# Tuning a minibinder against a Parcubacteria NUDIX hydrolase

The target was a NUDIX family hydrolase from the Parcubacteria group, or possibly one domain of it.

Target sequence: MLPICTSGIFIRDKKILLGLRSYSGLEYIDGDFRTTPGGRCDEGEEVEATLRREIEEEVGFKTFEIKEKLGVVPGAKKGDMVHVFICDTAEEPILMEPEKFKEWKWFNISAIPDNFINPHILKIIQTLCGSSRYFD

Starting minibinder sequence: SFSSAEIEMLIMAVLMRFFELEDERDEFRREHGGEDTPEWREFMRVYDRKMDDLLEISMKLVRML

Backbone model:
Amino acid sequence: MLPICTSGIFIRDKKILLGLRSYSGLEYIDGDFRTTPGGRCDEGEEVEATLRREIEEEVGFKTFEIKEKLGVVPGAKKGDMVHVFICDTAEEPILMEPEKFKEWKWFNISAIPDNFINPHILKIIQTLCGSSRYFD
Amino acid sequence: SFSSAEIEMLIMAVLMRFFELEDERDEFRREHGGEDTPEWREFMRVYDRKMDDLLEISMKLVRML
């Protein structure tokens, strides 16, 4: 069974929430990269339940709306499948896991930093940027 | 028309094919390590294009859910 992961795309005021995480031990990936919040599903855990657990663990959002699933794409780690959701929240992120992440910050969705880790999620974000469904 | 369960099976099949192509591309890269010839670049381009097409199909399938 291939590992299942989740990713939450939180958009507010034309900005997207990204963290800064150190990566090591991954093939061809070493250093600090921007990523969306999320994580790997535990055995038997539903993807939306995983998303809620991981988001609370990483950024402290206790409540938020899961609006829809945008895609299932490969992860930064070979073999991972990432279920990507667009989400909404009124909360502000808290750095809950300083051992894993250096910060959480809102970036203009049309100007995603060059050090974004997952090119497949980046493609989803770029598609959103051109869509009227979420910006008008 | 496809049921939601059938669409999920198709998404899995598409991603499994993506991973198969990725393995083939990575094996080619290892066997020809560091070489940057027109033939090497074309091989990588063809594989990257096929993999991109599979991701597009996956995203289209998700929108059908």

All structures and binding effects described here were predicted by computation, and none was measured.

## 1. F18->Y

Here F18->Y raised predicted binding by a wide margin. On the binder's first helix, F18 had rested against target P74 and H120. Tyrosine kept the proline contact and formed a hydrogen bond to H120, suggesting that its hydroxyl suited the polar histidine ring. Binder M12 and M59 also picked up contacts with target M1 and G71, respectively. This mutant became the working design.

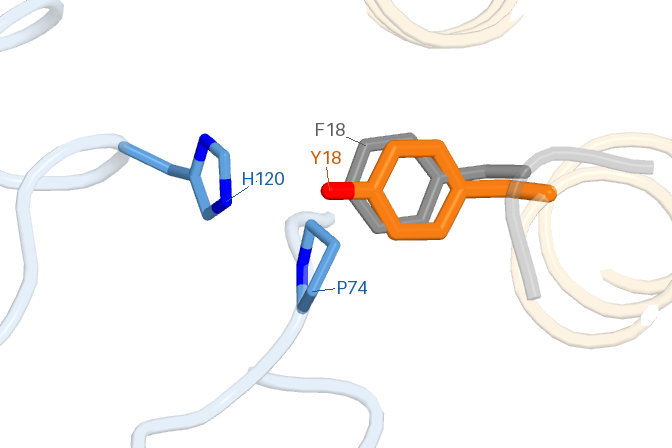
F18->Y beside target P74 and H120, with the old side chain gray, the new one orange and target residues blue, as in all the close-ups. Each close-up shows one of several predicted models, with close polar atoms joined by dashes; the text counts only contacts that most of the models share.

## 2. D23->P/L55->D

The D23->P/L55->D change hurt predicted binding and shifted the pose. Binder position 23 traded a salt bridge with target K78 for contact with P74. On the second helix, position 55 gave up target P74 and H120 for a salt bridge with K123. The lost hydrophobic packing or a proline disrupting the first helix could have been responsible. Neither swap was kept.

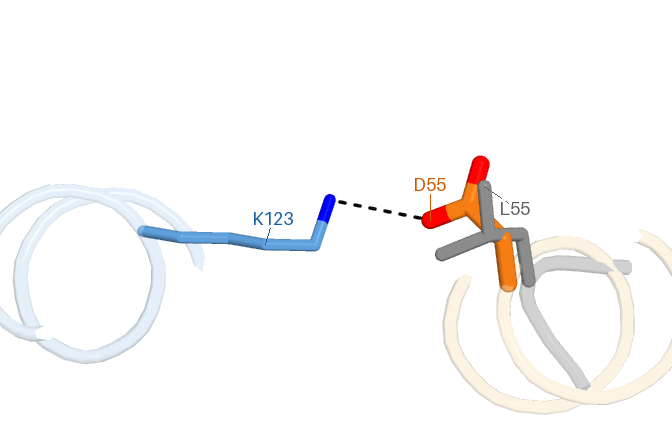
L55->D and target K123, with the old binder laid onto the new pose.

## 3. L15->K/D26->E/S58->P

In a word, the prediction for L15->K/D26->E/S58->P was worse, and by a lot. No reliable pose emerged. Binder L15 had nestled against target V72, P74 and M81, D26 had paired with target K78, and S58 had hydrogen-bonded to the backbone of target V72. A charge on a greasy patch and a proline inside a helix were both plausible causes, and the mutant was dropped.

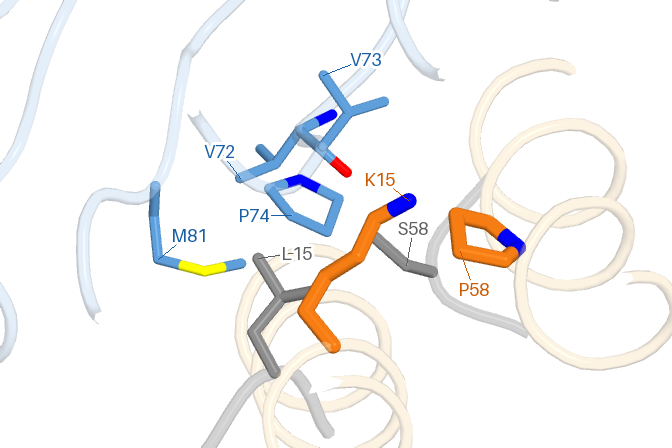
L15->K/S58->P with target V72, V73, P74 and M81.

## 4. L15->Y

Here L15->Y sharply lowered predicted binding and was discarded. This swap alone left the binder without a credible placement. The hydrophobic site formed by target V72, P74 and M81 apparently accommodated a branched leucine much better than a large, rigid ring with a polar tip.

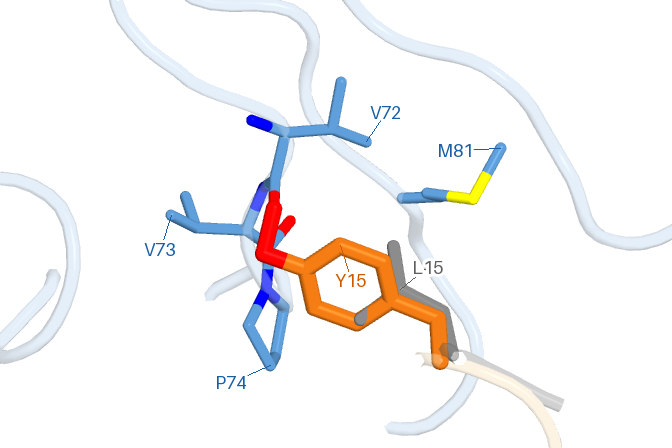
L15->Y with target V72, V73, P74 and M81.

## 5. E8->D/L55->V

The E8->D/L55->V change greatly helped predicted binding. Binder position 8 lost its salt bridge to target K69, while V55 touched target P74 and H120 as leucine had. Elsewhere, binder M16 regained contact with target L2, and binder R30 paired with target E27. The shorter side chains may have let the helices settle more favorably, but neither swap was tested alone. Both entered the working design.

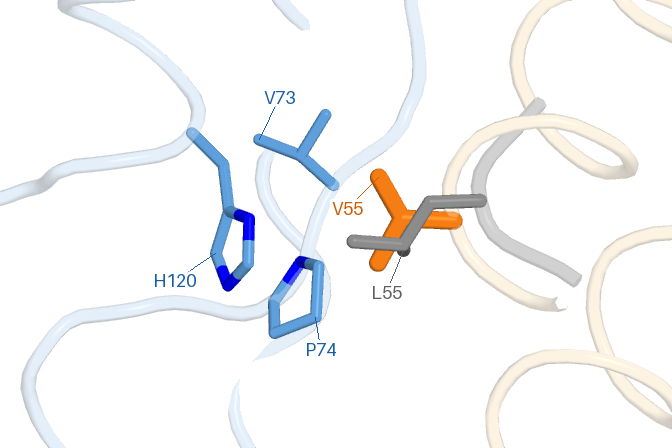
L55->V with target V73, P74 and H120.

## 6. L15->N/F19->L/E56->N

If I had to sum up the prediction for L15->N/F19->L/E56->N, it would be much worse. The complex could not be modelled with confidence, and the swaps were rejected. Binder L15 had covered target V72, P74 and M81, and F19 had spanned target L2, P74 and G79, whereas E56 only grazed target K123. Shrinking the two hydrophobic residues, and making one polar, probably mattered most.

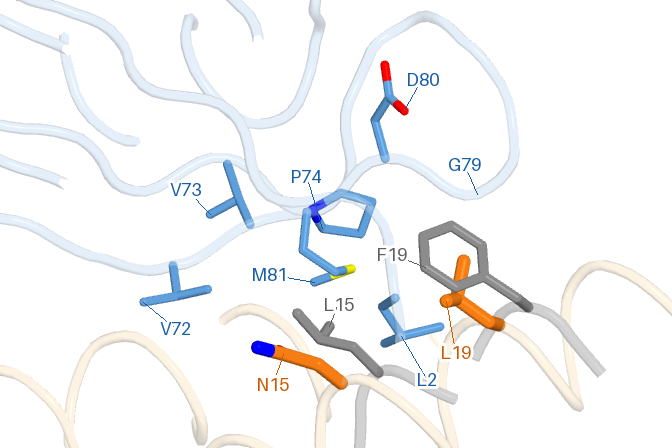
L15->N/F19->L with target L2, V72, P74, G79 and M81.

## 7. E22->T/R30->L

Here E22->T/R30->L kept predicted binding about steady. Threonine lay against target K78 as glutamate had, and binder F19 also reached that lysine. Leucine at position 30 lost the salt bridge to target E27, which suggested that this pairing was dispensable. The working design stayed as it was.

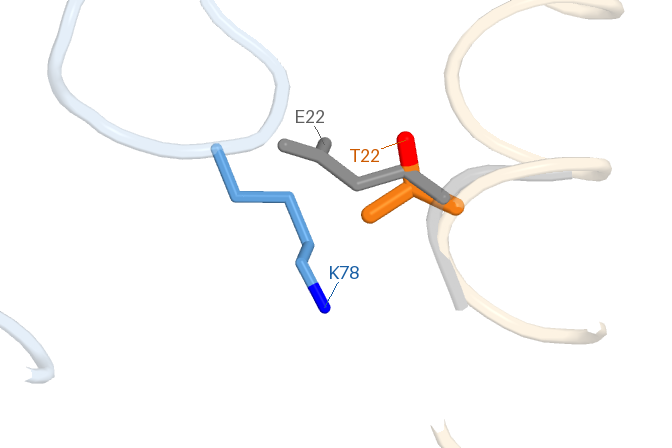
E22->T beside target K78.

## 8. V55->W

The V55->W change badly hurt predicted binding and was not kept. Valine had fitted against target P74 and H120, but with tryptophan no dependable pose was found. The likeliest reading was that the bulky indole needed more room than existed between the second helix and the target.

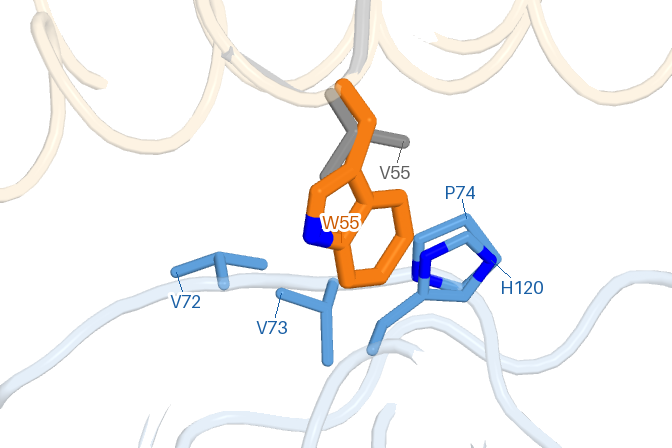
V55->W near target V72, V73, P74 and H120, with the mutant laid onto the earlier design's pose.

## 9. W40->F

The one-word prediction for W40->F was neutral. Neither aromatic residue at this second-helix position made lasting contact with the target, so little effect was to be expected. Binder F19 gained a contact with target K78, with no evident benefit, and W40 stayed.

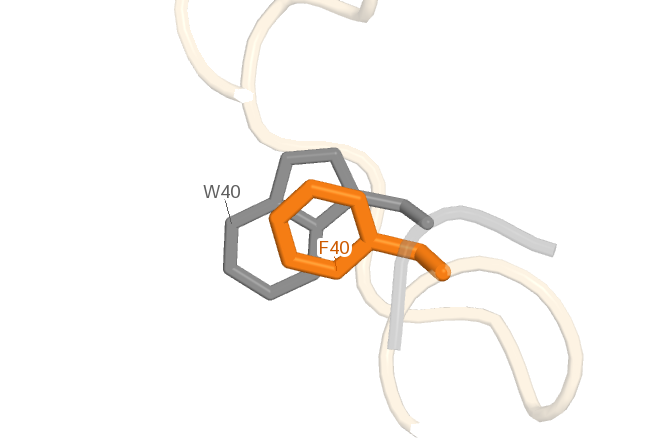
W40->F, with no target residue close enough to be drawn.

## 10. L15->A/E22->H/D26->E

Here L15->A/E22->H/D26->E lowered predicted binding steeply, leaving no convincing pose. Alanine's methyl group probably could not fill the space leucine had occupied against target V72, P74 and M81. However, binder E22 and D26 had both engaged target K78, so their replacements might also have contributed. All were set aside.

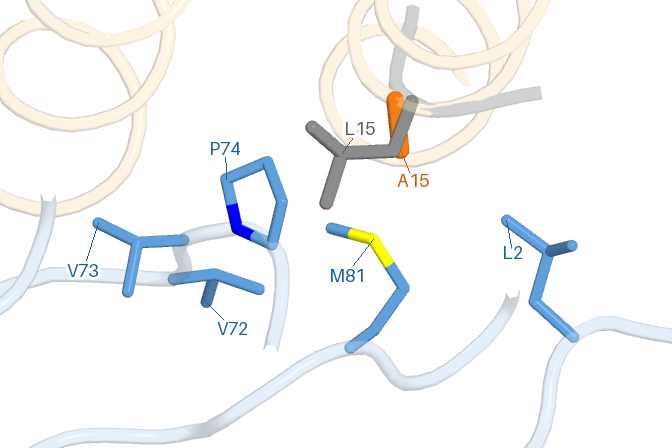
L15->A with target L2, V72, V73, P74 and M81.

## 11. D23->K/V55->K/M59->G

The D23->K/V55->K/M59->G change severely hurt predicted binding, and no trustworthy complex resulted. Binder D23 had paired with target K78, V55 had contacted target P74 and H120, and M59 had leaned on target G71 and I124. The swaps reversed a charge, put another at a hydrophobic contact, and removed a side chain in favor of helix-weakening glycine. Their effects could not be separated, and none was retained.

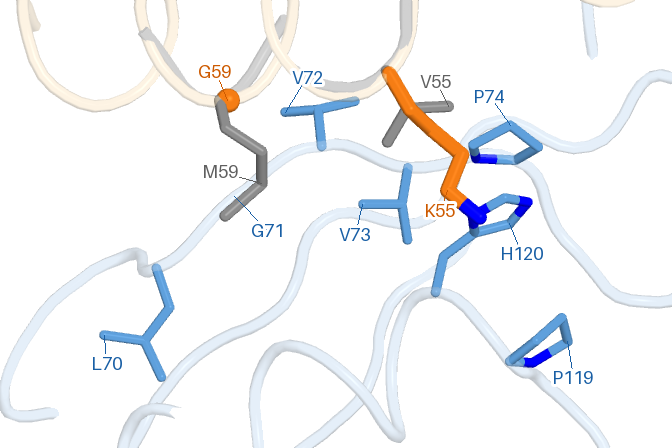
V55->K/M59->G near target G71, V72, P74 and H120, with the mutant laid onto the earlier design's pose.

## 12. M12->E/E22->Q/E35->D

If I had to sum up the prediction for M12->E/E22->Q/E35->D in a word, it would be better. Binder M12 had touched target M81. Glutamate kept that contact, extended to target M1 and L2, and hydrogen-bonded to the L2 backbone, where a carboxylate can accept a bond from the amide NH.

Binder Q22 stayed against target K78, which binder F19 and R30 now also approached, the latter with a like charge. Loop position 35 remained out of contact. The new hydrogen bond was an attractive explanation, though E12 was never introduced alone. All three swaps joined the working design.

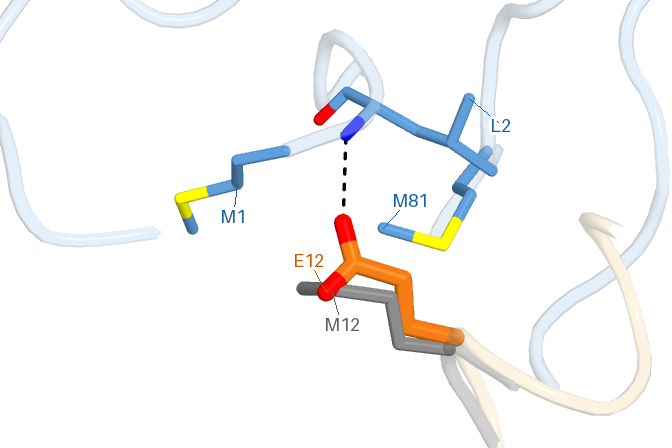
M12->E with target M1, L2 and M81.

## 13. I11->R/L15->M/F19->M

Here I11->R/L15->M/F19->M caused a large fall in predicted binding and left the pose unresolved. Binder I11 had contacted target V72, L15 had covered target V72 through P74 plus M81, and F19 had lain across target L2, P74 and the K78 to D80 loop. Flexible methionines may have matched these surfaces poorly, or arginine may have been unwelcome beside the valine. The mutant was abandoned.

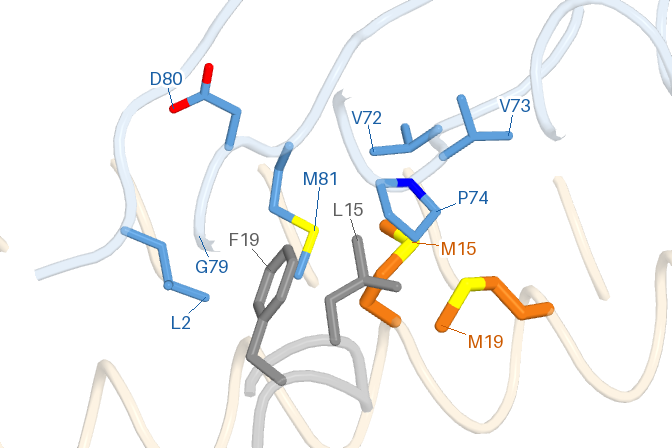
L15->M/F19->M with target L2, V72, V73, P74, G79, D80 and M81.

## 14. F28->Y/D35->E

The F28->Y/D35->E change was neutral for predicted binding and was not adopted. Neither binder position, one in the first helix and one in the loop, touched the target consistently before or after. Since restoring E35 had no apparent cost, D35 had probably added little to mutant 12.

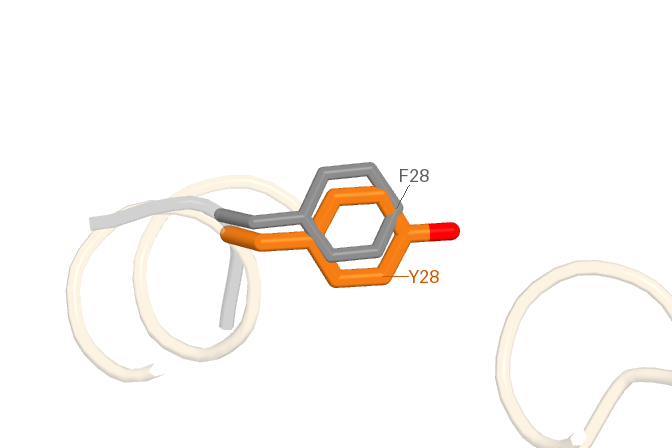
F28->Y, with no target residue near enough to be shown.

## 15. F19->Y/D23->L

Summed up in a word, the prediction for F19->Y/D23->L was neutral. Tyrosine preserved phenylalanine's contacts and added hydrogen bonds to the backbone of target G75, G79 and D80. Leucine lost the salt bridge to target K78, while binder R30 ceased to sit close to that lysine. Gains and losses may have cancelled, or the new bonds may merely have replaced bonds to water. The working design was unchanged.

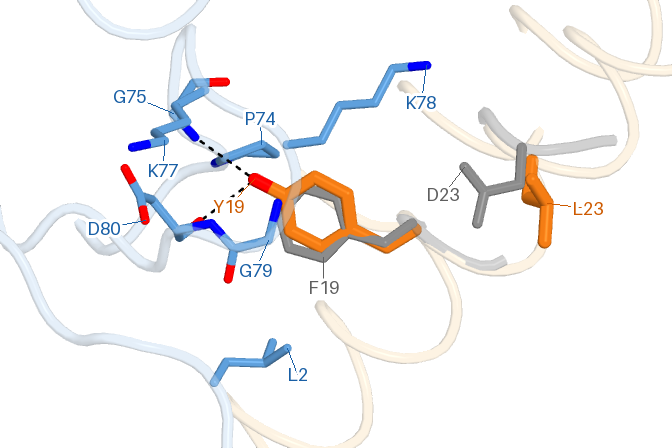
F19->Y/D23->L with target L2, P74, G75, K78, G79 and D80.

## 16. M59->L

Here M59->L left predicted binding roughly where it was. On the second helix, leucine kept methionine's contact with target I124 but lost the one with G71. Either hydrophobic side chain seemed adequate, and M59 remained.

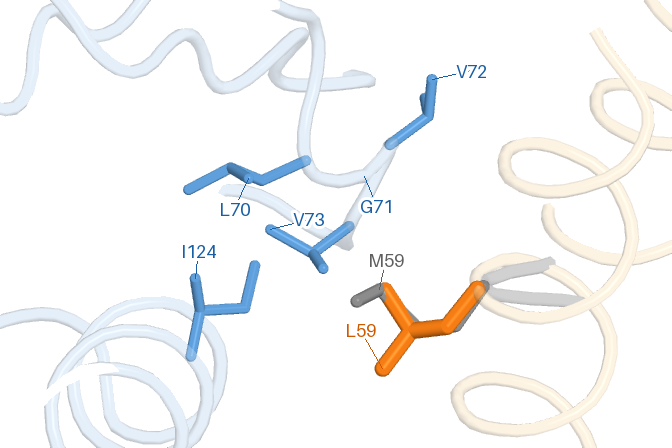
M59->L with target L70, G71, V72, V73 and I124.

## 17. E12->L/Y18->I/V62->K

The E12->L/Y18->I/V62->K change did great harm to predicted binding, and the binder could no longer be placed reliably. Leucine and isoleucine could not supply the side-chain hydrogen bonds that binder E12 and Y18 had made to the target's L2 backbone and H120. Binder V62 had packed against target K69, G71 and V72, where a lysine risked crowding and repulsion. Any of these could have mattered, and all were rejected.

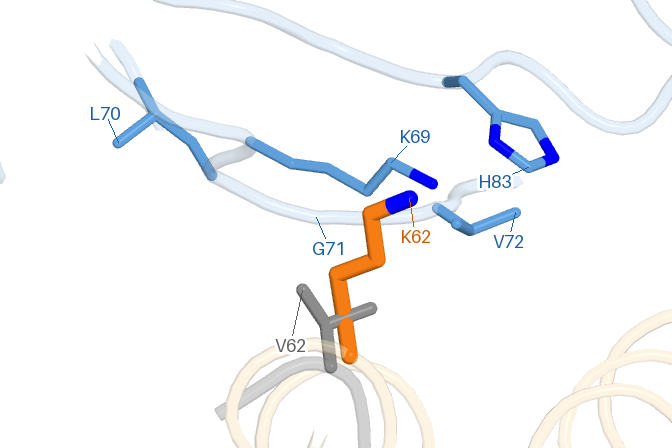
V62->K near target K69, L70, G71, V72 and H83, with the mutant laid onto the earlier design's pose.

## 18. D23->R

If I had to give the prediction for D23->R one word, it would be neutral. The salt bridge to target K78 disappeared, and arginine found no stable partner. Tolerance of a full charge reversal suggested that the bridge was worth little, and that the swaps at position 55 or 59 better explained mutant 11. D23 was left in place.

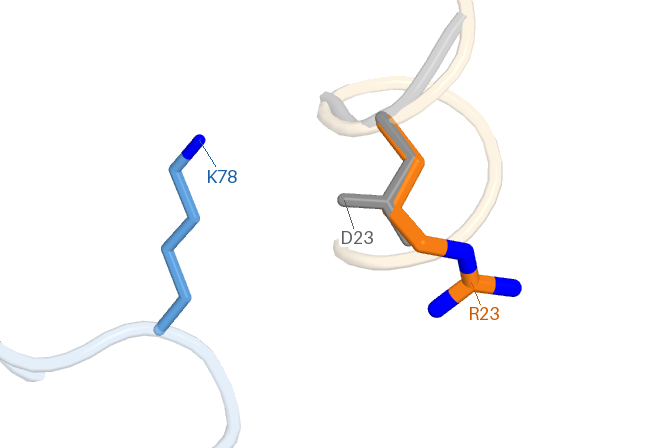
D23->R beside target K78.

## 19. F28->Y

Here F28->Y, this time alone, kept predicted binding essentially level and was not carried forward. Neither ring engaged the target. Binder R30 lost its like-charge approach to target K78, a shift that the contacts at position 28 did not explain.

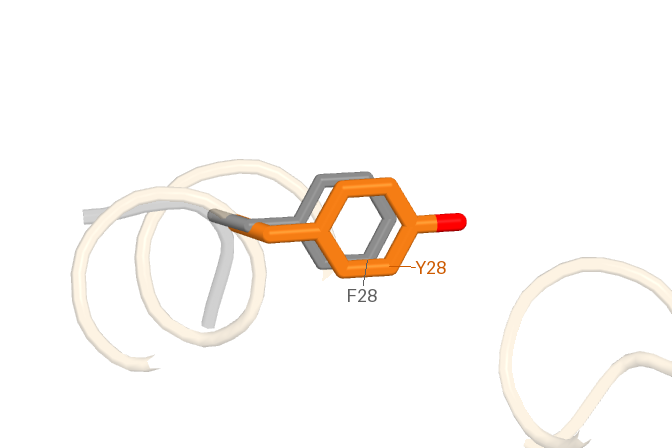
F28->Y on its own, with no target residue within drawing range.

## What the predictions favored

The best design was mutant 12, which carried E8->D/M12->E/F18->Y/E22->Q/E35->D/L55->V. It had a confidently modelled interface and was predicted to bind far better than the starting design.

Final sequence: SFSSAEIDMLIEAVLMRYFELQDERDEFRREHGGDDTPEWREFMRVYDRKMDDLVEISMKLVRML

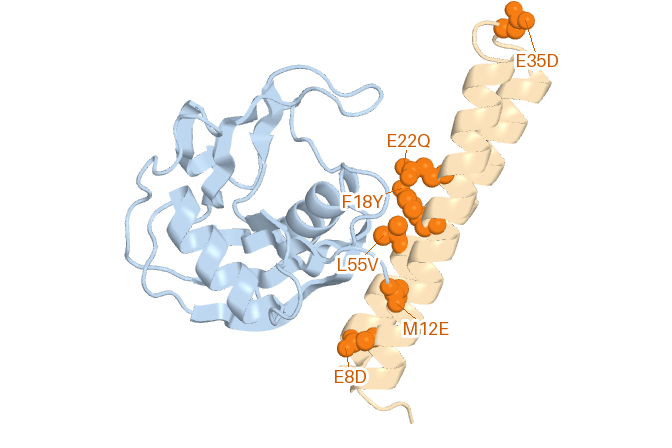
The whole final complex, with the target pale blue, the binder pale orange and side chains that differ from the start as orange spheres.

The predictions favored close hydrophobic packing on the target's V72 to P74 strand and nearby M81. Binder L15 lay at the center, and every mutant that replaced it fared far worse, although only tyrosine was tested alone. Around it, the favored binder residues were I11, an aromatic ring at 19, compact valines at 55 and 62, and methionine or leucine at 59. The evidence for positions 11, 19 and 62 came only from combined swaps.

Polar groups appeared most useful where they added a hydrogen bond while preserving packing. Binder Y18 at target H120 was the clearest case, followed by E12 at the target's L2 backbone. Binder S58 also bonded to the target's V72 backbone. The salt bridges from binder D23 and R30 seemed optional, and conservative swaps at 28, 35 and 40 made little difference.

Above all, the predictions argued against bulky rings at binder positions 15 and 55. More tentatively, they disfavored shrinking L15, placing proline or glycine within the contacting helices, and putting charges where the target offered a hydrophobic surface.